The target is a transcription elongation factor GreA/GreB C-terminal domain-containing protein from unclassified Chloroflexota, possibly one domain of it.

Target sequence: MRINTARAELGSRVILRDLSSNEELQCTLVSPNEVDPVKGKISVVSPIGKALLDRSSGEVVEVVVPVGTMRYRIEAIEH

Starting nanobody (VHH) binder, numbered sequentially along the chain: EVQLVESGGGLVQAGGSLRLSCVASGITISNSRLAWYRQPPGNERDWVATIQGDSTDYADSVKGRFTVSRDNAKNTLYLQMNSLEPEDTATYYCWDKDAFIWGQGTLVTVSS

Here is the predicted structure of the unmutated complex.
Amino acid sequence: MRINTARAELGSRVILRDLSSNEELQCTLVSPNEVDPVKGKISVVSPIGKALLDRSSGEVVEVVVPVGTMRYRIEAIEH
Amino acid sequence: EVQLVESGGGLVQAGGSLRLSCVASGITISNSRLAWYRQPPGNERDWVATIQGDSTDYADSVKGRFTVSRDNAKNTLYLQMNSLEPEDTATYYCWDKDAFIWGQGTLVTVSS
């Protein structure tokens, strides 16, 4: 088992907690030409991808979407 | 291009009903955790309902009055809203939680 001390980067699988619903989510950060929302592959240039880049576990990120600001806590980062 | 597009909003009197639709394109929603949120004018957004598979969950303020459902053949999420109250006035948004995709919203105005 690896200790998760890394920062989120291209290729990272990120485990998130939606602070409004308390639900766990996950995504994998990919380049724009590799996006696959069904498999959770999210572009690093998307609003959520930009918010996650270079962040660490325990951090709360904010993402502005049409309904307002979403807040997610990074629970884990895997490579 | 992946999109969620809401429709069905409008002006309705208190006690009335509306059905909102959220049509997905570029993604299949059958396995997604889907949600409805709403933004009342000048207030914080509220979670309304979530559906995943056959499992549904509702905010206390809408339980018994609103029903979320999904038609996989039409790739569409629905929100049936009954017994509407002025406090239900808001812009309603659908959201595919697993894909991190949000719609642009549809306005519901409930007059007393």
């Amino acid at each position: 088992m690896r200790i998760n001390t890394a920062r989120a980067e291209l290729g990272s699988r990120v485990i998130l907690r939606d602070l409004s619903s308390n639900e766990e989510l996950q995504c994998t950060l990919v380049s724009p030409n590799e996006v696959d929302p069904v498999k959770g592959k999210i572009s690093v240039v998307s609003p959520i991808g930009k918010a996650l880049l270079d962040r660490s576990s325990g951090e709360v990120v904010e993402v502005v979407v049409p309904v307002g600001t979403m807040r997610y806590r990074i629970e884990a980062i895997e490579h | 291009e992946v999109q969620l597009v809401e429709s069905g909003g409008g002006l309705v009197q208190a006690g009335g009903s509306l059905r909102l639709s959220c049509v997905a394109s570029g993604i299949t929603i059958s396995n997604s955790r889907l949600a409805w949120y709403r933004q009342p004018p000048g207030n914080e957004r509220d979670w309304v309902a979530t559906i995943q598979g056959d499992s549904t969950d509702y905010a206390d303020s809408v339980k018994g009055r609103f029903t979320v459902s999904r038609d996989n053949a039409k790739n569409t999420l629905y929100l049936q809203m009954n017994s509407l109250e002025p406090e239900d006035t808001a812009t309603y948004y659908c959201w595919d939680k697993d894909a991190f995709i949000w719609g642009q919203g549809t306005l519901v105005t409930v007059s007393s």

All structures and binding effects described here are inferred by computation, not measured.

Variant 1 changes the binder's R to F at position 33, K to N at 97 and F to L at 100. These edits seem highly unfavorable to predicted binding. In the starting design, R33 in CDR1 hydrogen-bonds to the backbone of target E24. In CDR3, K97 forms a salt bridge with target E23 and a hydrogen bond to S21, while F100 rests against target L16, L25, C27, I48 and Y72. The variant has no reliable binding pose, and the loss cannot be assigned to one edit.

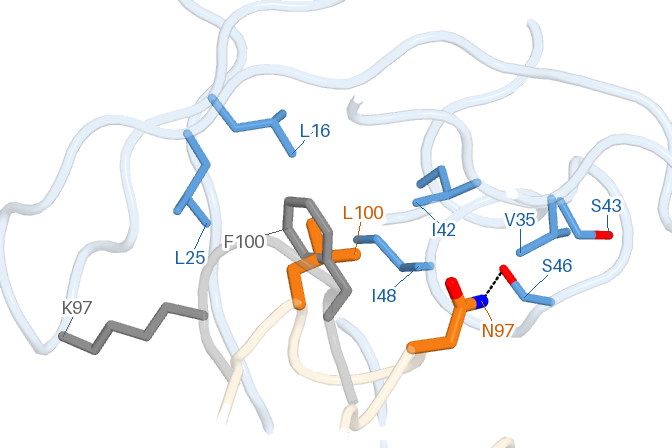
F to L at 100 and K to N at 97 near target L16, L25, I42 and I48, with old side chains gray, new ones orange and target residues blue. In every panel, a dashed line is a polar contact in that particular model; the description keeps to bonds found in a majority of the models.

Variant 2 changes F to G at position 100. Once this edit is made, the predicted interaction is severely undermined. Glycine removes the ring that covers the target's hydrophobic patch and makes the loop more flexible. No dependable pose remains, suggesting that this side chain anchors the binder.

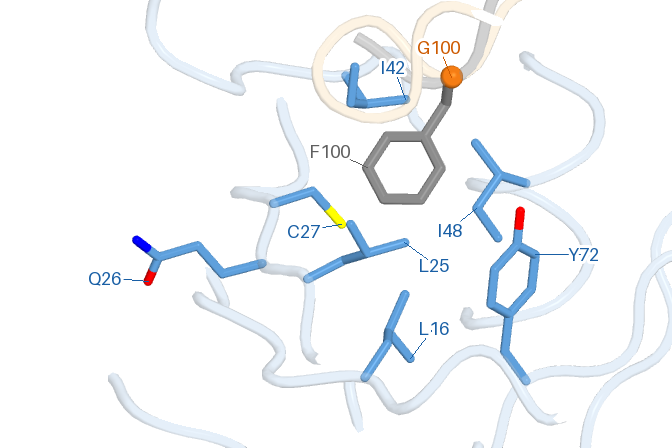
F to G at 100, overlaid on the earlier pose, with target L16, L25, C27, I48 and Y72.

Variant 3, with F to Y at position 100, is predicted to be far looser than the best design so far. Tyrosine keeps the ring, yet the binder's placement becomes uncertain. Its added hydroxyl may be hard to accommodate among target L16, L25 and I48, so aromatic character alone appears insufficient.

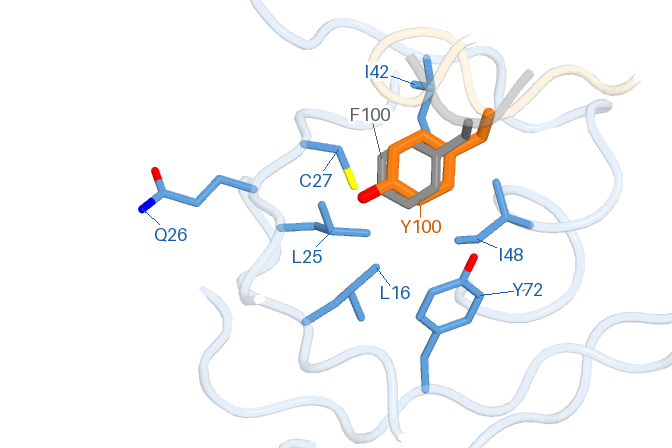
F to Y at 100 beside target L16, L25, C27, I48 and Y72.

In variant 4, R to L at position 33 appears strongly unfavorable to computed binding. Leucine's side chain cannot donate the hydrogen bond that arginine makes to the backbone of target E24, and it offers no positive charge to this acidic stretch. The model finds no convincing pose.

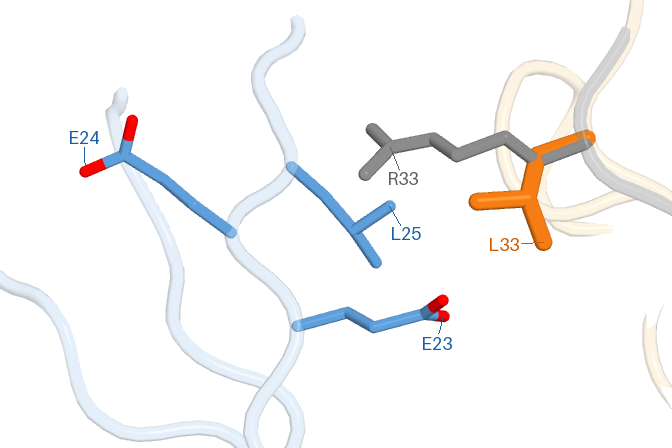
R to L at 33, overlaid on the earlier pose, with target E23, E24 and L25.

Once R to K at position 33 is made in variant 5, the predicted interaction is weakened. The pose is again uncertain, although the penalty is smaller than with leucine. Retaining the charge probably helps, but lysine may lack the reach or geometry that lets arginine meet the backbone of target E24.

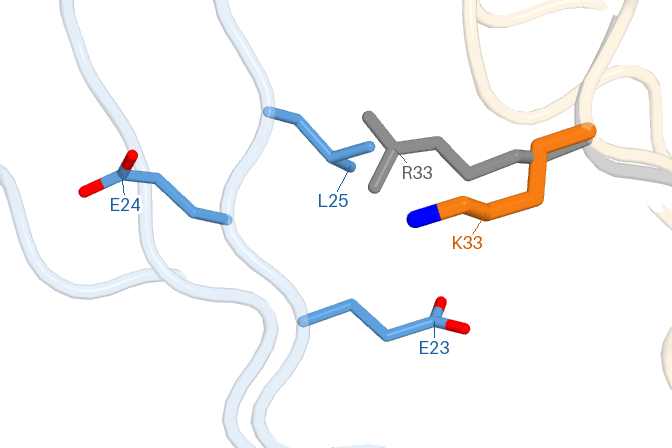
R to K at 33 beside target E23, E24 and L25.

Variant 6 combines T to D at position 28, K to M at 97 and A to F at 99, and is expected to bind much more loosely than the best design so far. The binder's T28 in CDR1 has no stable contact to lose. Methionine, however, cannot form the salt bridge with target E23, and phenylalanine adds bulk where the small A99 in CDR3 meets target P37. Either could explain the lack of a settled pose.

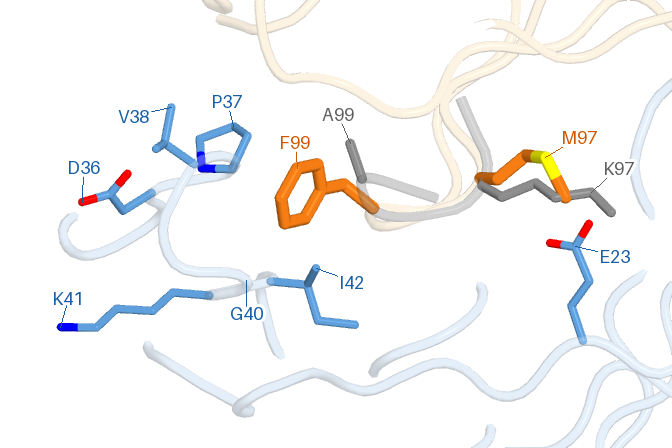
A to F at 99 and K to M at 97 with target E23, P37, V38 and I42.

It seems that R to I at position 33, in variant 7, is very unfavorable to predicted binding. Like leucine, isoleucine has no side-chain donor for the backbone of target E24, and no reliable pose emerges. The single edits here suggest a preference for arginine, then lysine, over aliphatic residues.

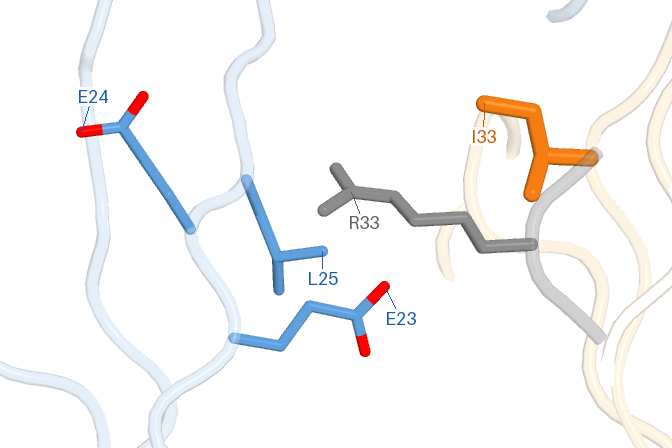
R to I at 33 beside target E23, E24 and L25.

Variant 8 changes R to F at position 33, T to N at 50 and D to F at 98. Once these edits are made, the modelled interaction is greatly undermined and the pose is unresolved. The binder's T50 in CDR2 only grazes target E23, and D98 in CDR3 only brushes target L25, Q26 and P37. Losing arginine could suffice to explain the result, but the other edits are not tested alone.

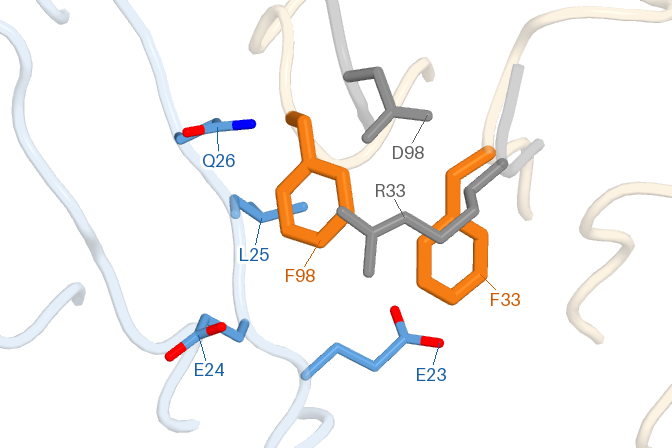
D to F at 98 and R to F at 33, overlaid on the earlier pose, with target E23, E24, L25 and Q26.

Variant 9, with W to F at position 95, D to K at 98 and F to W at 100, is predicted to be tighter than the best design so far. All three edits lie in CDR3 and are carried forward. The binder's W100 keeps the hydrophobic contacts of phenylalanine, extends to target I42 and hydrogen-bonds to the backbone of Q26. Tryptophan plausibly suits this site because it pairs a broad nonpolar face with a ring NH that can bond to a strand backbone.

The binder's F95 lies against target L25, whereas W95 lay against M70, and K98 hydrogen-bonds to the backbone of target V38. In the framework, binder Y37 gains a hydrogen bond to target D18 and contact with M70, and binder W47 meets target S21. Binder I27 loses contact with target P37. The gain belongs to the edits as a set.

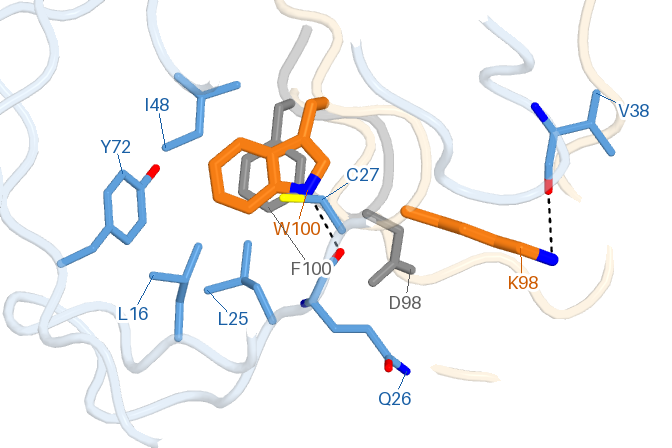
F to W at 100 and D to K at 98 with target L16, L25, Q26, V38, I48 and Y72.

In variant 10, W to D at position 100 seems highly unfavorable to predicted binding. A short, charged side chain replaces the ring spanning target L16, L25, C27, I42, I48 and Y72. Burying a carboxylate there would probably be costly, and the binder has no dependable pose.

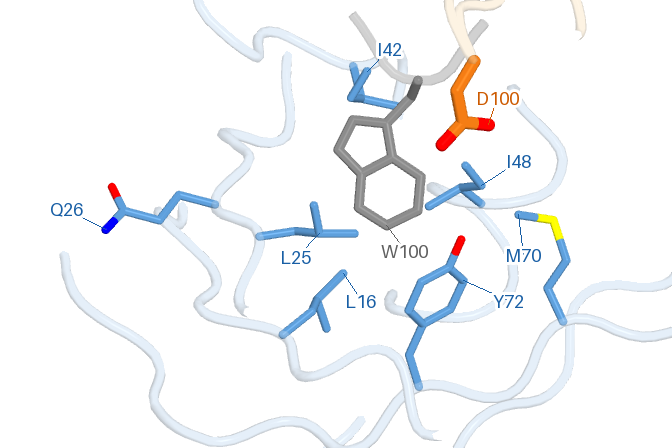
W to D at 100 beside target L16, L25, Q26, I42, I48 and Y72.

Variant 11 changes G to F at position 26, K to R at 97 and A to R at 99. With these edits made, the computed interaction is sharply weakened and no clear pose remains. The binder's G26 in CDR1 skims target V38, K97 pairs with target E23 and lies along L25, and A99 meets target P37. Every replacement is larger, so crowding is plausible even though position 97 stays positive.

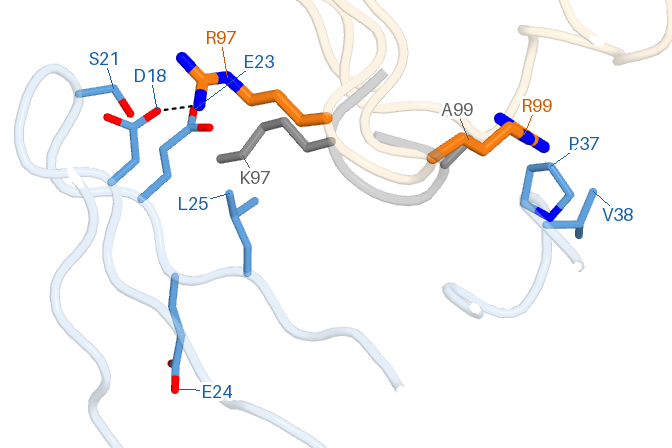
K to R at 97 and A to R at 99 with target E23, L25, P37 and V38.

Variant 12, with Q to D at position 52, is expected to bind more tightly than the best design so far. The edit is carried forward. Neither residue at this CDR2 position makes a persistent contact with the target, so the contacts do not explain the gain.

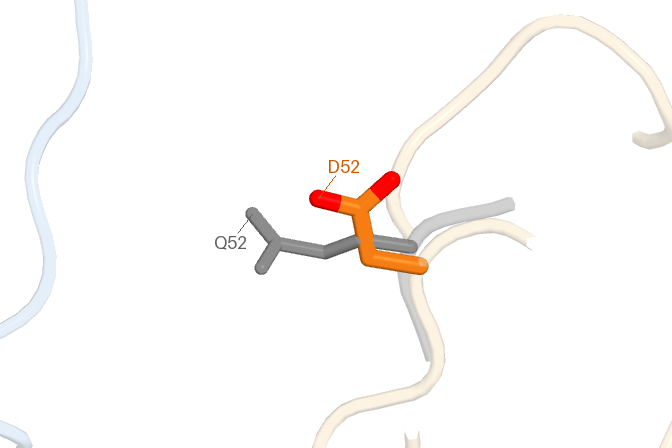
Q to D at 52, with no target residue close enough to be drawn.

Variant 13 changes R to M at position 33, K to Y at 97 and A to L at 99, a combination that appears strongly unfavorable to modelled binding. It removes the side chains that bond to target E24 and E23 and enlarges the residue facing target P37. The pose is uncertain, consistent with the earlier losses at binder position 33, though the separate contributions are unknown.

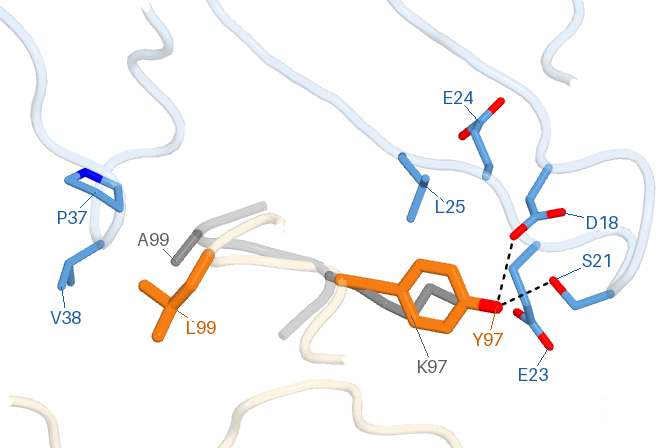
K to Y at 97 and A to L at 99 with target E23, L25, P37 and V38.

Once variant 14 changes I to V at position 27, F to L at 95 and A to P at 99, the predicted interaction is severely undermined. The binder's I27 in CDR1 has only slight contact with target V38. Leucine removes the ring resting on target L25, and proline constrains the backbone beside binder W100. A reshaped CDR3 could explain the absence of a reliable pose, but no edit is isolated.

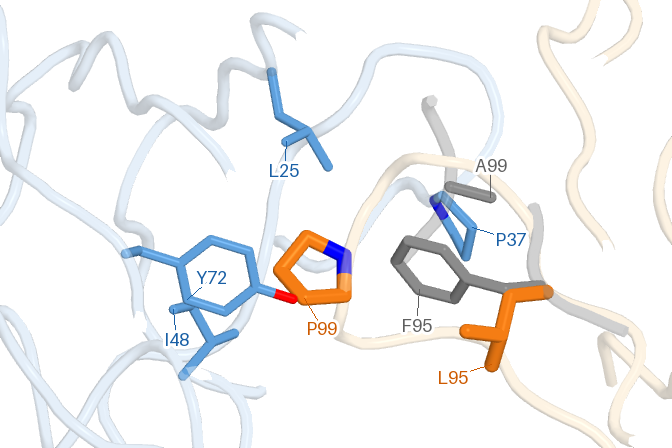
A to P at 99 and F to L at 95, overlaid on the earlier pose, with target L25, P37, I48 and Y72.

Variant 15, with W to V at position 100, is predicted to be far looser than the best design so far. Valine is hydrophobic, but is probably too short to span the patch, and its side chain cannot bond to the backbone of target Q26. The pose is unresolved, suggesting that size and shape matter alongside hydrophobicity.

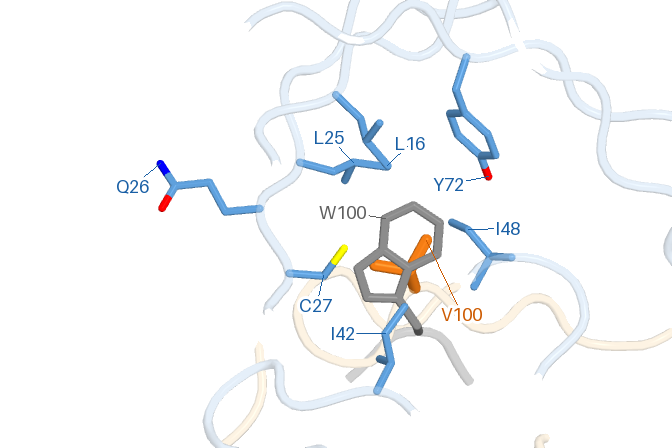
W to V at 100 beside target L16, L25, Q26, I42, I48 and Y72.

It seems that K to L at position 97, in variant 16, is unfavorable to predicted binding. Leucine preserves the contact with target L25 but gives up the salt bridge to E23. The binder's R33 now pairs with target E23, apparently without fully compensating. Lysine likely fits because its hydrocarbon stem serves the nonpolar neighbor while its charged tip serves the acidic one.

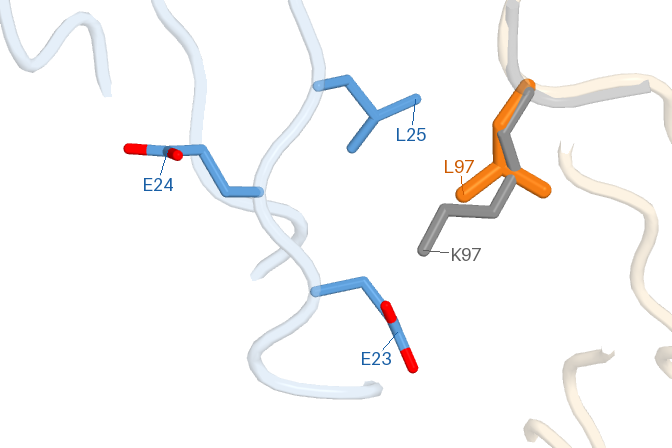
K to L at 97 beside target E23, E24 and L25.

Once T to S at position 50 is made in variant 17, the modelled interaction is strengthened. The edit is carried forward. In the preceding best design, binder T50 both presses against target E23 and hydrogen-bonds to it. Serine keeps only the hydrogen bond, and dropping the methyl group may ease its geometry. Binder D52 also comes close to the like-charged target E23, and binder V2 loses contact with target P37, so the contacts explain the gain only in part.

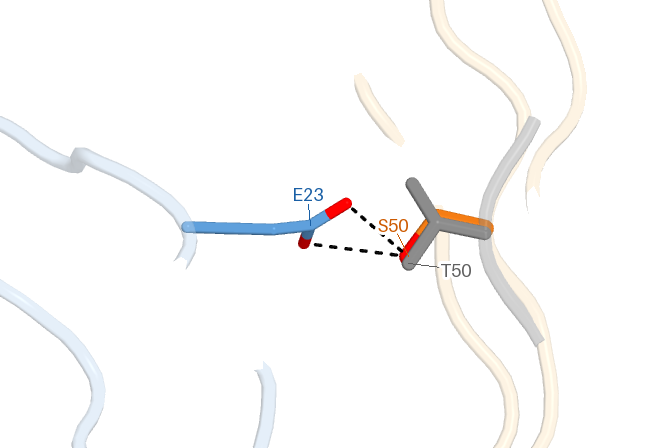
T to S at 50 beside target E23.

Variant 18, with K to Y at position 98, is expected to be much looser than the best design so far. By this stage binder K98 only brushes target P37, V38 and G40. Tyrosine settles against target V38, while binder W47 loses contact with target S20 and binder D52 moves away from target E23. The ring may shift the binder, or the lost charge may matter, but these contacts do not clearly account for so large a drop.

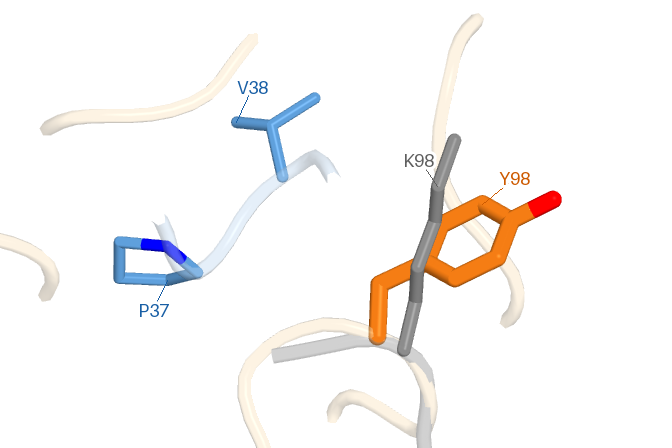
K to Y at 98 beside target P37 and V38.

Variant 19 changes S to A at position 50, A to P at 99 and W to F at 100, and these edits seem highly unfavorable to predicted binding. They remove the side-chain donors for target E23 and the Q26 backbone and stiffen the loop at target P37. No dependable pose results. Phenylalanine at 100 supports a pose in the starting design, so it cannot be assumed to cause the loss alone.

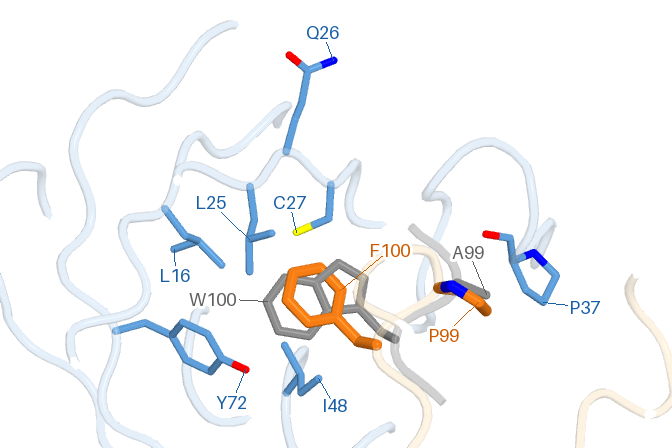
W to F at 100 and A to P at 99 with target L16, L25, Q26, P37, I48 and Y72.

The best design overall is variant 17, which carries T to S at position 50, Q to D at 52, W to F at 95, D to K at 98 and F to W at 100. It is predicted to bind far better than the starting design, and its interface is modelled with confidence.

Final sequence: EVQLVESGGGLVQAGGSLRLSCVASGITISNSRLAWYRQPPGNERDWVASIDGDSTDYADSVKGRFTVSRDNAKNTLYLQMNSLEPEDTATYYCFDKKAWIWGQGTLVTVSS

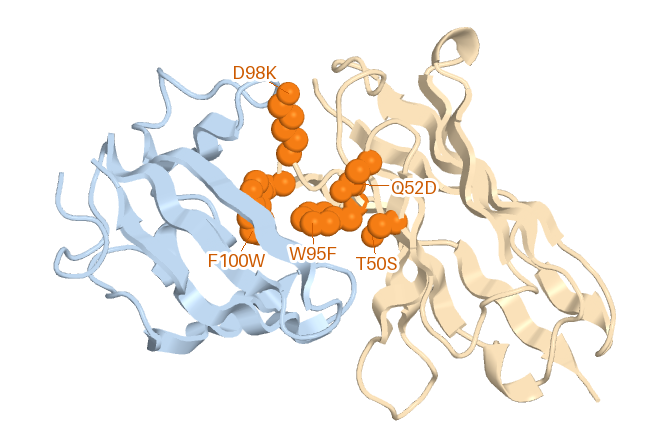
The final complex, with the target pale blue, the binder pale orange and side chains that differ from the start as orange spheres.

The predictions favor a large, mostly nonpolar ring at binder position 100, covering target L16, L25, C27, I42, I48 and Y72. Tryptophan, which also bonds to the target's Q26 backbone, appears in the best designs together with binder F95 and K98. Around the target's acidic stretch, the predictions favor arginine at binder position 33 for the E24 backbone, lysine at 97 for E23 and L25, and a small hydroxyl at 50 for E23. Aspartate at binder position 52 is favored for reasons that remain unclear.

The binder's framework also carries the modelled interface, although no edit tests it. Its R45, Y93 and W102 together cover target V65, P66, V67, T69 and M70, while its Y37 and W47 meet target D18, S20 and S21. These contacts suggest keeping the aromatic side chains and the long arginine.

The predictions disfavor small or charged residues and tyrosine at binder position 100, any tested replacement of R33, leucine at 97 and tyrosine at 98. Alanine at 99, against target P37, is also best retained, with the caveat that larger residues and proline fare poorly there only in variants that carry other edits too.